A tyrosine on a beta strand sat in the middle of the site, with a loop of the antibody lying alongside it. It belonged to our target, a response regulator from a Cyclobacteriaceae bacterium, and the binder was an antibody Fv. All structures here were predicted, and each effect rests on a model's assessment of the interface rather than on measurement.

The target: MSKVLLVDDEEDICILLSQILAKEGFETTYVLNLEDARERLSTERYDSAFIDLNLPDGIGSQLIPLIKEKDSDTKVIVISAFDSGLAKASKEGADYLIKKPFSRSIVLSALNDLDLR

The starting design: VH: QVQLVQSGAEVKKPGASVKVSCRASGYTFDFLLISWVRQAPGQGLEWMGWIILELGATDYSQKLQGRVTMTTDTSTNTVYMELRTLQSDDTAVYYCARDKNGDGYISLTNQFIVWGQGTTVTVSS VL: DVVMTQSPLSLPVTLGQPASISCRSSQSLLSRRSSANLNWFQQGPGQSPRRLIYKVSRRSSGVPDRFSGSGSGTDFTLKISRVEAEDVGVYYCMQATKNPPTFGGGTKVEIK

Folding the sequences together gives this model.
Amino acid sequence: MSKVLLVDDEEDICILLSQILAKEGFETTYVLNLEDARERLSTERYDSAFIDLNLPDGIGSQLIPLIKEKDSDTKVIVISAFDSGLAKASKEGADYLIKKPFSRSIVLSALNDLDLR
Amino acid sequence: QVQLVQSGAEVKKPGASVKVSCRASGYTFDFLLISWVRQAPGQGLEWMGWIILELGATDYSQKLQGRVTMTTDTSTNTVYMELRTLQSDDTAVYYCARDKNGDGYISLTNQFIVWGQGTTVTVSS
Amino acid sequence: DVVMTQSPLSLPVTLGQPASISCRSSQSLLSRRSSANLNWFQQGPGQSPRRLIYKVSRRSSGVPDRFSGSGSGTDFTLKISRVEAEDVGVYYCMQATKNPPTFGGGTKVEIK
Repeated sequence: MSKVLLVDDEEDICILLSQILAKEGFETTYVLNLEDARERLSTERYDSAFIDLNLPDGIGSQLIPLIKEKDSDTKVIVISAFDSGLAKASKEGADYLIKKPFSRSIVLSALNDLDLR
Repeated sequence: QVQLVQSGAEVKKPGASVKVSCRASGYTFDFLLISWVRQAPGQGLEWMGWIILELGATDYSQKLQGRVTMTTDTSTNTVYMELRTLQSDDTAVYYCARDKNGDGYISLTNQFIVWGQGTTVTVSS
Repeated sequence: DVVMTQSPLSLPVTLGQPASISCRSSQSLLSRRSSANLNWFQQGPGQSPRRLIYKVSRRSSGVPDRFSGSGSGTDFTLKISRVEAEDVGVYYCMQATKNPPTFGGGTKVEIK
């Protein structure tokens, strides 16, 4: 079962994404801040990560180099309401950018485009 | 169907700059990733960088870092590639090409799905 | 950067006969869950490049089924089962699994 890390301080978004991904056969783990994301990444390997950039303890794009250095095959999907954050994430090595607000169909498009399903 | 139309041929002297345009038509999506690729006479293809039209975000090849600038005009769906301090070995056909795009999302996998017609830039003294 | 090496550099072929072009990467393009982002382009005389194959073996829309791609890791192949006159031109492989995307040096296919 493919493992997905979700990083977003809005717990309702994490729950929604977890439900969408579970219906597609993914095992999901979510965290609400950058520190907890770093801890999860230090102990586990994921097939993909959905990352919000606005986290209470820092900018979520900081995770991208860490994820790619640990496993260059991990796909990183960045979700943001801010165009400037999306621009920075693209430079940091994100595989996919999604602008908030997003739909279920956009999440499914990301999975297809990245060969995750 | 998205089409890419580039500006016309240019003749430049060494040390000058050139600015090539690439206009996307038939395009209705939020994001469009445009890559630039050049081909020197009788040689292969070299990636120069990309720009995301709506974001203005860029990534340049290390070889051209400092000499290339890419910009956008979202009102006309046009991207520009400017190459400064031209040398004779910058003589090439310059192509723009796009990747897959979508409404509110973009994949950052370079697949060069659609190509412009090319713009010949000749640098001669 | 990943160096892509094509062979042969020149490939004279007889109409109706098969053709095969090799592409080797200086680094493995293996991925745990997905096909390598290995692509093939064709550039006819005086034309822009056109994508033929993406993700190793998937044909782009409108590409005839006489074109096929295969390979993994460091070794990739484009095959044309029966060469037609319109197939002349230069063929390039390109990897975009690793940044930056890099092209092979090209293989010129011509009818003898």

H: and L: mark the binder's heavy and light chains, each numbered sequentially, and residues without a prefix are the target's.

## H:Tyr105

We began in CDR-H3 with H:p.Tyr105Leu. The tyrosine had rested against Tyr96, Ile98, Ile106 and Ser109. Against the starting design, our first working design, this variant lost on predicted affinity. Leucine kept the hydrophobic neighbors but missed Ser109, so the broader ring probably covered this patch better.

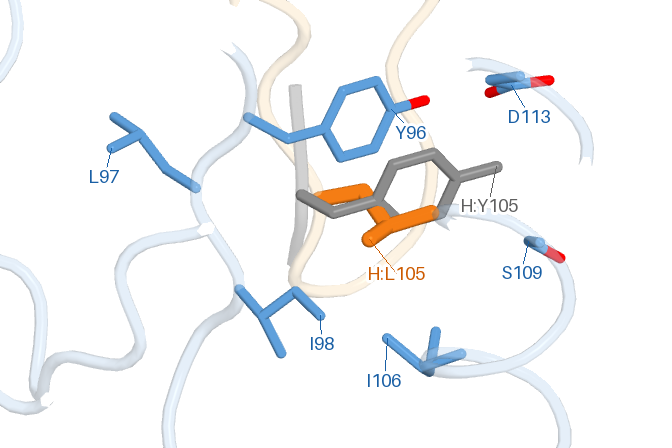
H:p.Tyr105Leu near Tyr96, Ile98, Ile106 and Ser109, with the old side chain gray, the new one orange and target residues blue. These views use one predicted model apiece and draw its polar contacts as dashes; the text follows the consensus of the predictions, so the two can differ.

## H:Ser107

Two residues along, H:p.Ser107Lys replaced a serine lying against Tyr96. This form was predicted to perform worse than the working design. Lysine reached Asp113 and hydrogen-bonded to its backbone, but H:Tyr105 lost Ile98 and L:Lys55 stopped packing on Asp115. The long side chain may have crowded its neighbors.

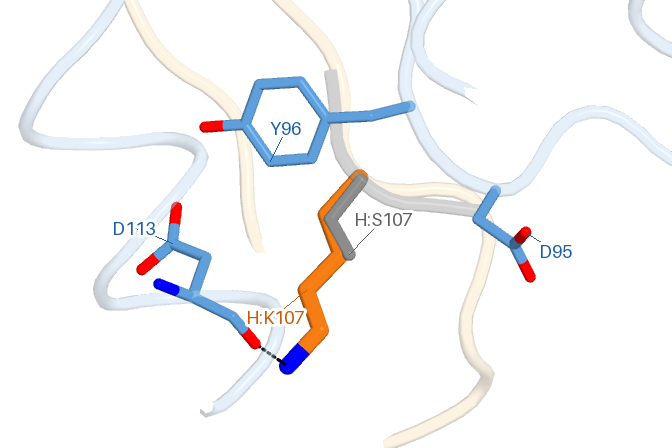
H:p.Ser107Lys beside Asp95, Tyr96 and Asp113.

## H:Phe31

In CDR-H1, H:p.Phe31Asp removed a ring that leaned on Lys99. One would expect this variant to bind about as tightly as the working design. Aspartate formed a salt bridge with Lys99, apparently an even trade for the lost packing.

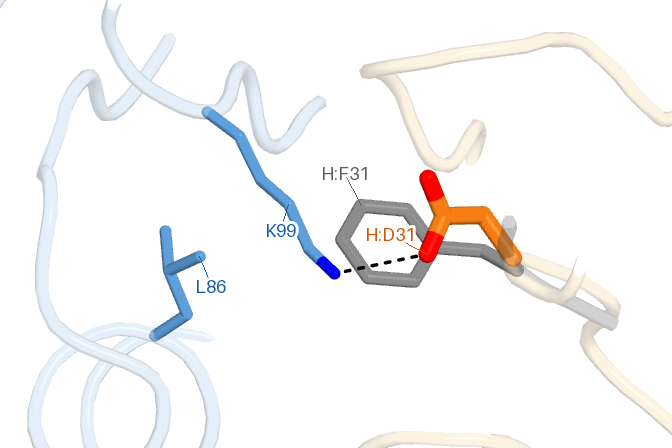
H:p.Phe31Asp with Leu86 and Lys99.

## L:Ser34

Over in CDR-L1, L:p.Ser34Asn altered a serine touching Asp115. The modelled binder came out on par with the working design. Asparagine found no lasting partner, and contacts with Ile98 and Asp47 slipped elsewhere, suggesting that the serine's contact mattered little.

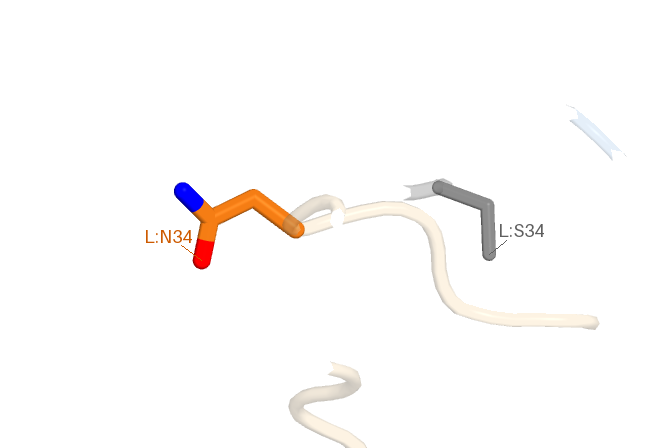
L:p.Ser34Asn, with the old binder laid onto the new pose and no target residue close enough to draw.

## H:Thr58 and H:Ser107

Next came H:p.Thr58Val + H:p.Ser107Gly. The threonine, in CDR-H2, only grazed Lys91, while the serine lay against Tyr96. Swapped into the working design, the pair impaired predicted binding. Valine remained peripheral, glycine hardly met Tyr96, H:Leu108 lost Ala94, and L:Lys55 lost its salt bridge to Asp115. Glycine may have loosened the loop, though neither change was tested alone.

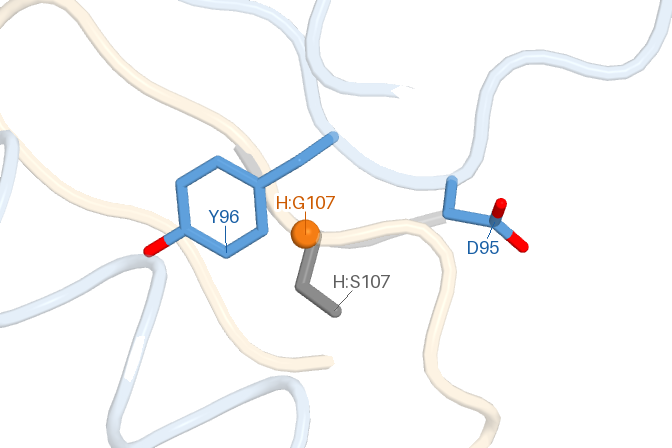
H:p.Ser107Gly beside Asp95 and Tyr96.

## L:Arg33

With L:p.Arg33Val we replaced a CDR-L1 arginine that hydrogen-bonded to Ser2 and touched Asp47. The computed hold on the target became tighter, and this became the working design. Valine nestled among Asp47, Asp73, Lys75 and Leu116. L:Arg32 gained a hydrogen bond to Thr74 and L:Ser35 one to Asp115, although L:Lys55 let go of that aspartate. A compact hydrophobic side chain seemingly let the whole loop settle in.

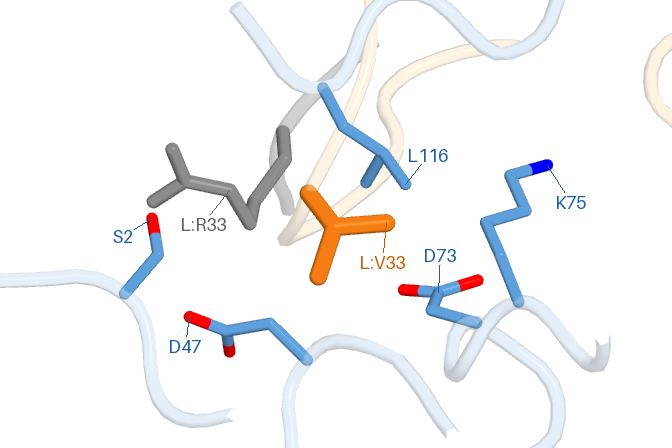
L:p.Arg33Val with Ser2, Asp47, Asp73, Lys75 and Leu116.

## H:Ser107

Back at the serine against Tyr96, we had H:p.Ser107Arg. This variant trailed the working design in predicted affinity. Like lysine, arginine reached Asp113 and its backbone, and this time H:Lys100 lost its packing there. A long cation plausibly intruded where that aspartate already had partners.

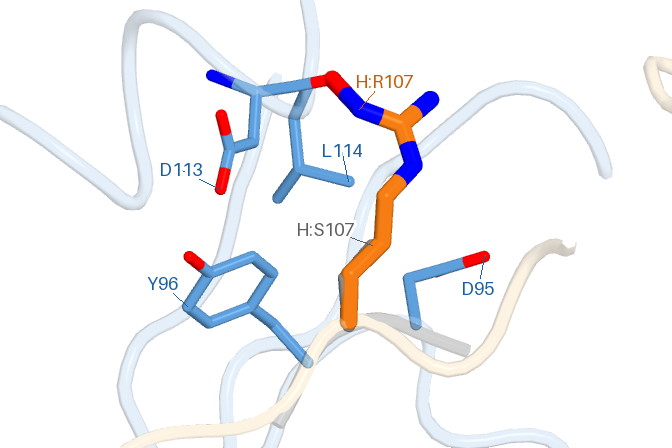
H:p.Ser107Arg beside Tyr96, Asp113 and Leu114.

## L:Ser34

The change L:p.Ser34Tyr put a ring in place of the serine touching Asp115. In the model, this form performed worse than the working design. Tyrosine added Asp73 and Lys75, but L:Val33 lost Lys75 and Leu116, and L:Arg32 lost Thr74. The ring's contacts seem to have come at its neighbors' expense.

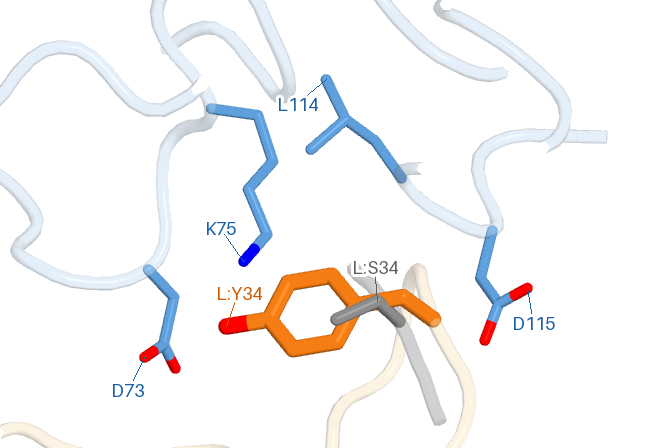
L:p.Ser34Tyr with Asp73, Lys75 and Asp115.

## H:Leu55 and L:Val33

Then came H:p.Leu55Arg + L:p.Val33Met. The CDR-H2 leucine covered Asp83, Leu86 and Ala87, and the valine sat among Asp47, Asp73, Lys75 and Leu116. We would expect weaker binding than with the working design. Arginine bridged to Asp83, but abandoned the hydrophobic pair and approached the like charge of Lys99. Methionine kept only Asp47, and nearby hydrogen bonds disappeared. Either change could have outweighed the salt bridges gained.

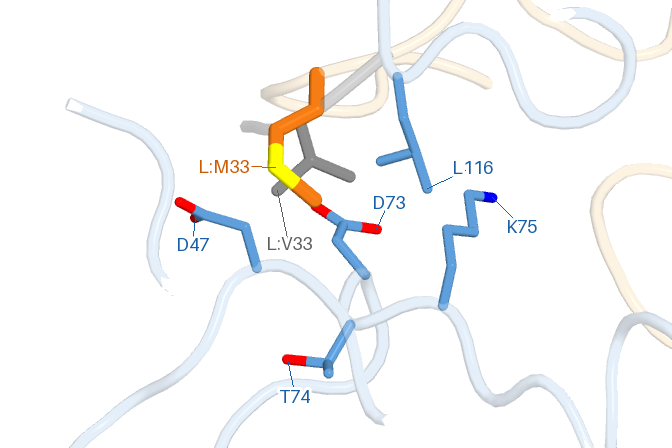
L:p.Val33Met with Asp47, Asp73, Lys75 and Leu116.

## H:Thr109

In CDR-H3, H:p.Thr109Tyr enlarged a residue that just brushed Asp95 and Leu114. The prediction put this binder level with the working design. Tyrosine packed against both and hydrogen-bonded to Lys75. Those added contacts did not explain the unchanged outcome.

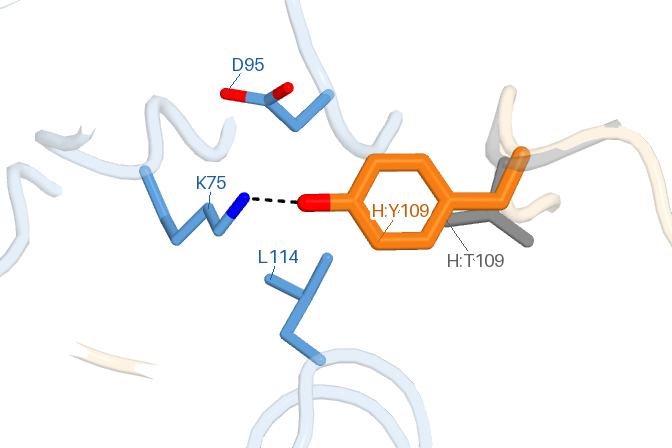
H:p.Thr109Tyr with Lys75, Asp95 and Leu114.

## H:Thr109 and L:Arg32

The pair H:p.Thr109Arg + L:p.Arg32Met changed that same threonine and a heavily engaged CDR-L1 arginine. Despite the like charge of nearby Arg45, L:Arg32 formed salt bridges with Asp47 and Asp71 and hydrogen bonds with Tyr46, Asp73 and Thr74. Together the changes severely impaired predicted binding. Methionine held none of those partners, while H:Arg109 bridged to Asp95 but sat close to the positive Lys75. Losing the polar network was the likelier cause, though it was not isolated.

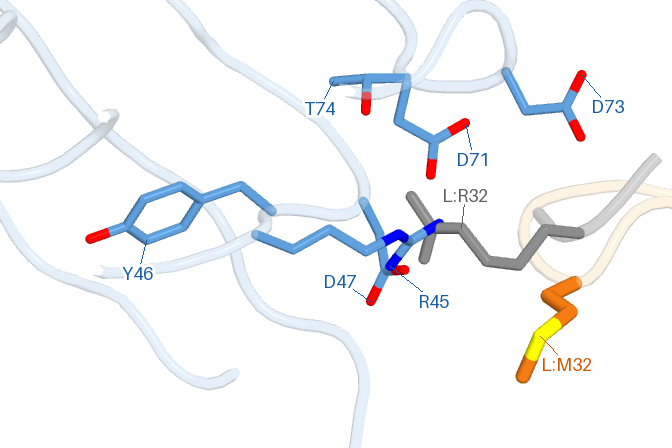
L:p.Arg32Met with Asp47, Asp71, Asp73 and Thr74.

## H:Ser107 and L:Ser34

In H:p.Ser107Asn + L:p.Ser34Gly, the serines against Tyr96 and Asp115 changed together. The modelled grip tightened, and both changes entered the working design. Asparagine still lay against Tyr96, and glycine scarcely reached Asp115. The contacts offered no explanation; loop shape may have mattered, but neither change could claim the credit alone.

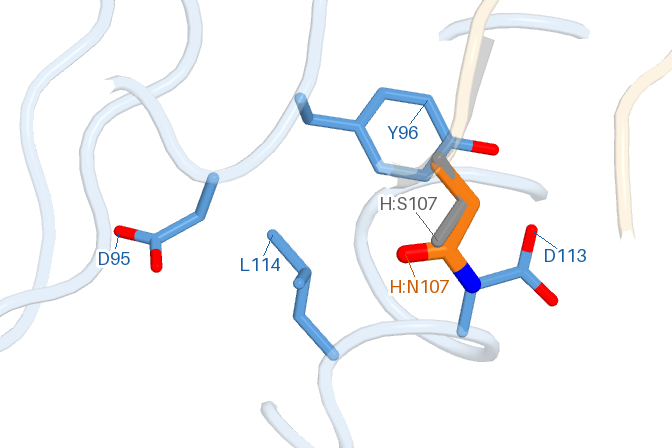
H:p.Ser107Asn beside Asp95, Tyr96 and Asp113.

## H:Phe31

With H:p.Phe31Tyr, the ring leaning on Lys99 acquired a hydroxyl. Against the working design, this variant won on predicted affinity, and we carried it forward. Tyrosine hydrogen-bonded to both Asp83 and Lys99. Aspartate had engaged only the lysine, so linking the two was probably the advantage.

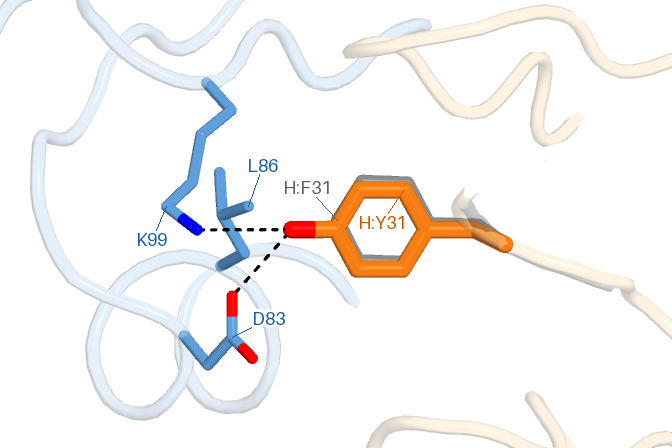
H:p.Phe31Tyr with Asp83, Leu86 and Lys99.

## H:Leu108

The change H:p.Leu108Tyr involved a CDR-H3 leucine seated on Ser90, Ala94, Asp95 and Leu97, its backbone hydrogen-bonded to that of Asp95. This form was predicted to perform far worse than the working design. Tyrosine lost both Ala94 and the backbone bond, although H:Asn107 picked up Asp113. The ring was probably too bulky and pushed the backbone out of line.

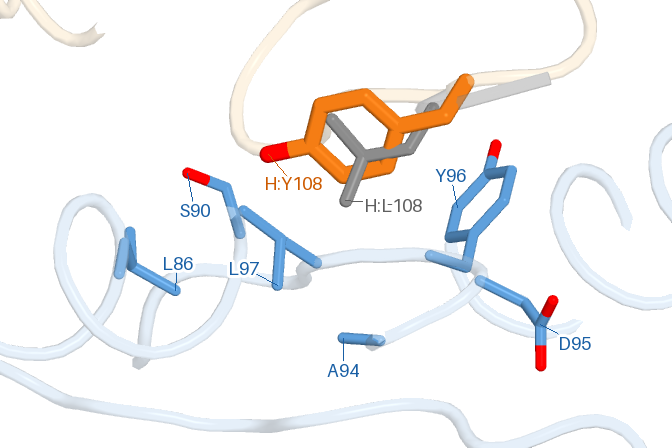
H:p.Leu108Tyr with Ser90, Ala94, Asp95 and Leu97.

## H:Thr109 and L:Asn99

Next, H:p.Thr109Ile + L:p.Asn99Arg altered the threonine skimming Asp95 and Leu114 and a CDR-L3 asparagine with no stable contact. One would expect binding about as tight as the working design's. Isoleucine stayed marginal, while arginine touched Gly93 and hydrogen-bonded to the Ala94 backbone. These peripheral contacts apparently added little.

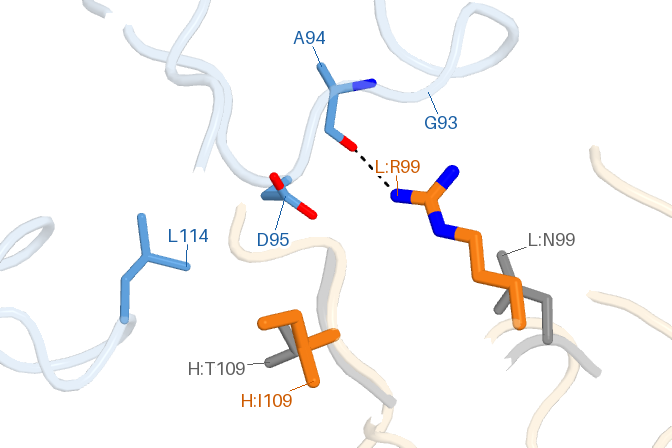
H:p.Thr109Ile + L:p.Asn99Arg with Gly93, Ala94, Asp95 and Leu114.

## H:Ala57 and H:Leu108

In H:p.Ala57Ile + H:p.Leu108Asn, the CDR-H2 alanine had faced Ala87, and the leucine had filled the space by Ala94 and Leu97. This binder was computed to be much looser than the working design. The model could not place it reliably, so there were no contacts to interpret. Asparagine may have been too polar for that space, or isoleucine too large against Ala87.

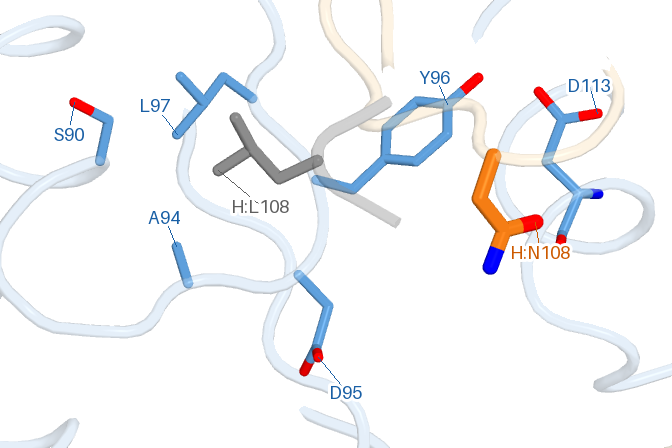
H:p.Leu108Asn laid onto the earlier design's pose, near Ser90, Ala94, Asp95 and Leu97.

## H:Ile106 and L:Arg32

With H:p.Ile106Glu + L:p.Arg32Gly, we changed a CDR-H3 isoleucine that packed on Leu97 and paired with its backbone, along with the arginine bridging Asp47 and Asp71. The pair greatly weakened predicted binding relative to the working design. Again no trustworthy pose emerged. A charge against Leu97 and the loss of the arginine's network were both plausible causes.

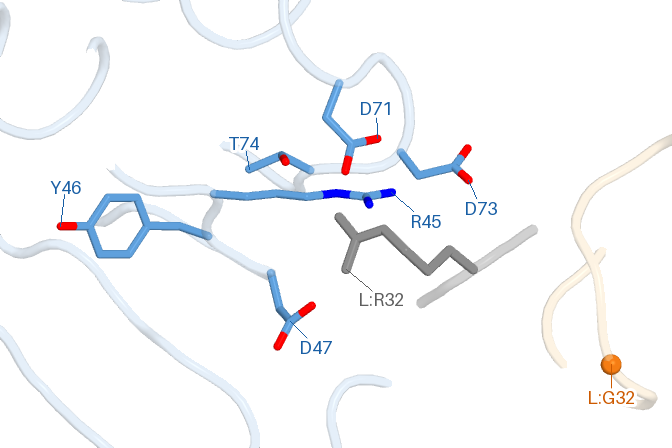
L:p.Arg32Gly laid onto the earlier design's pose, near Asp47, Asp71, Asp73 and Thr74.

## What this target wants

The best design overall carried H:p.Phe31Tyr + H:p.Ser107Asn + L:p.Arg33Val + L:p.Ser34Gly. It was predicted to bind far better than the start, with a confidently modelled interface.

Its sequence: VH: QVQLVQSGAEVKKPGASVKVSCRASGYTFDYLLISWVRQAPGQGLEWMGWIILELGATDYSQKLQGRVTMTTDTSTNTVYMELRTLQSDDTAVYYCARDKNGDGYINLTNQFIVWGQGTTVTVSS VL: DVVMTQSPLSLPVTLGQPASISCRSSQSLLSRVGSANLNWFQQGPGQSPRRLIYKVSRRSSGVPDRFSGSGSGTDFTLKISRVEAEDVGVYYCMQATKNPPTFGGGTKVEIK

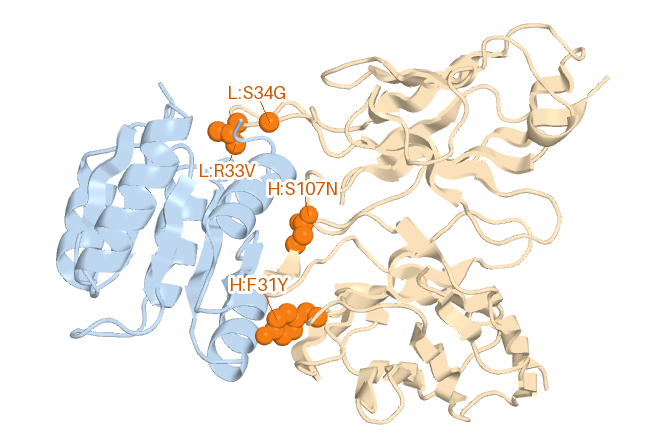
The whole final complex, with the target pale blue, the binder pale orange and side chains differing from the start as orange spheres.

The predictions favored a CDR-H3 laid along the target's strand, with H:Gly104, H:Ile106 and H:Leu108 pairing with the backbones of Lys99, Leu97 and Asp95. They preferred an aromatic ring at H:105 over Tyr96, leucine at H:108, and a modest polar residue at H:107. Tyrosine at H:31 linked Asp83 and Lys99, while H:Trp50, H:Leu55 and H:Ala57 covered the adjoining helix.

On the light chain, they favored a compact hydrophobe at L:33 and little bulk at L:34. They also pointed to keeping L:Arg32 against Asp47 and Asp71, and H:Ile106 against Leu97, although both were changed only in pairs. H:Lys100, L:Lys55 and L:Arg58 supplied positive charge for Asp113 and Asp115.

The things to avoid, by these predictions, were long cations at H:107 and large rings at H:108 or L:34. Extra contacts from H:109 or L:99 brought no computed gain, and elsewhere a new contact was often a poor bargain when it displaced a neighbor's.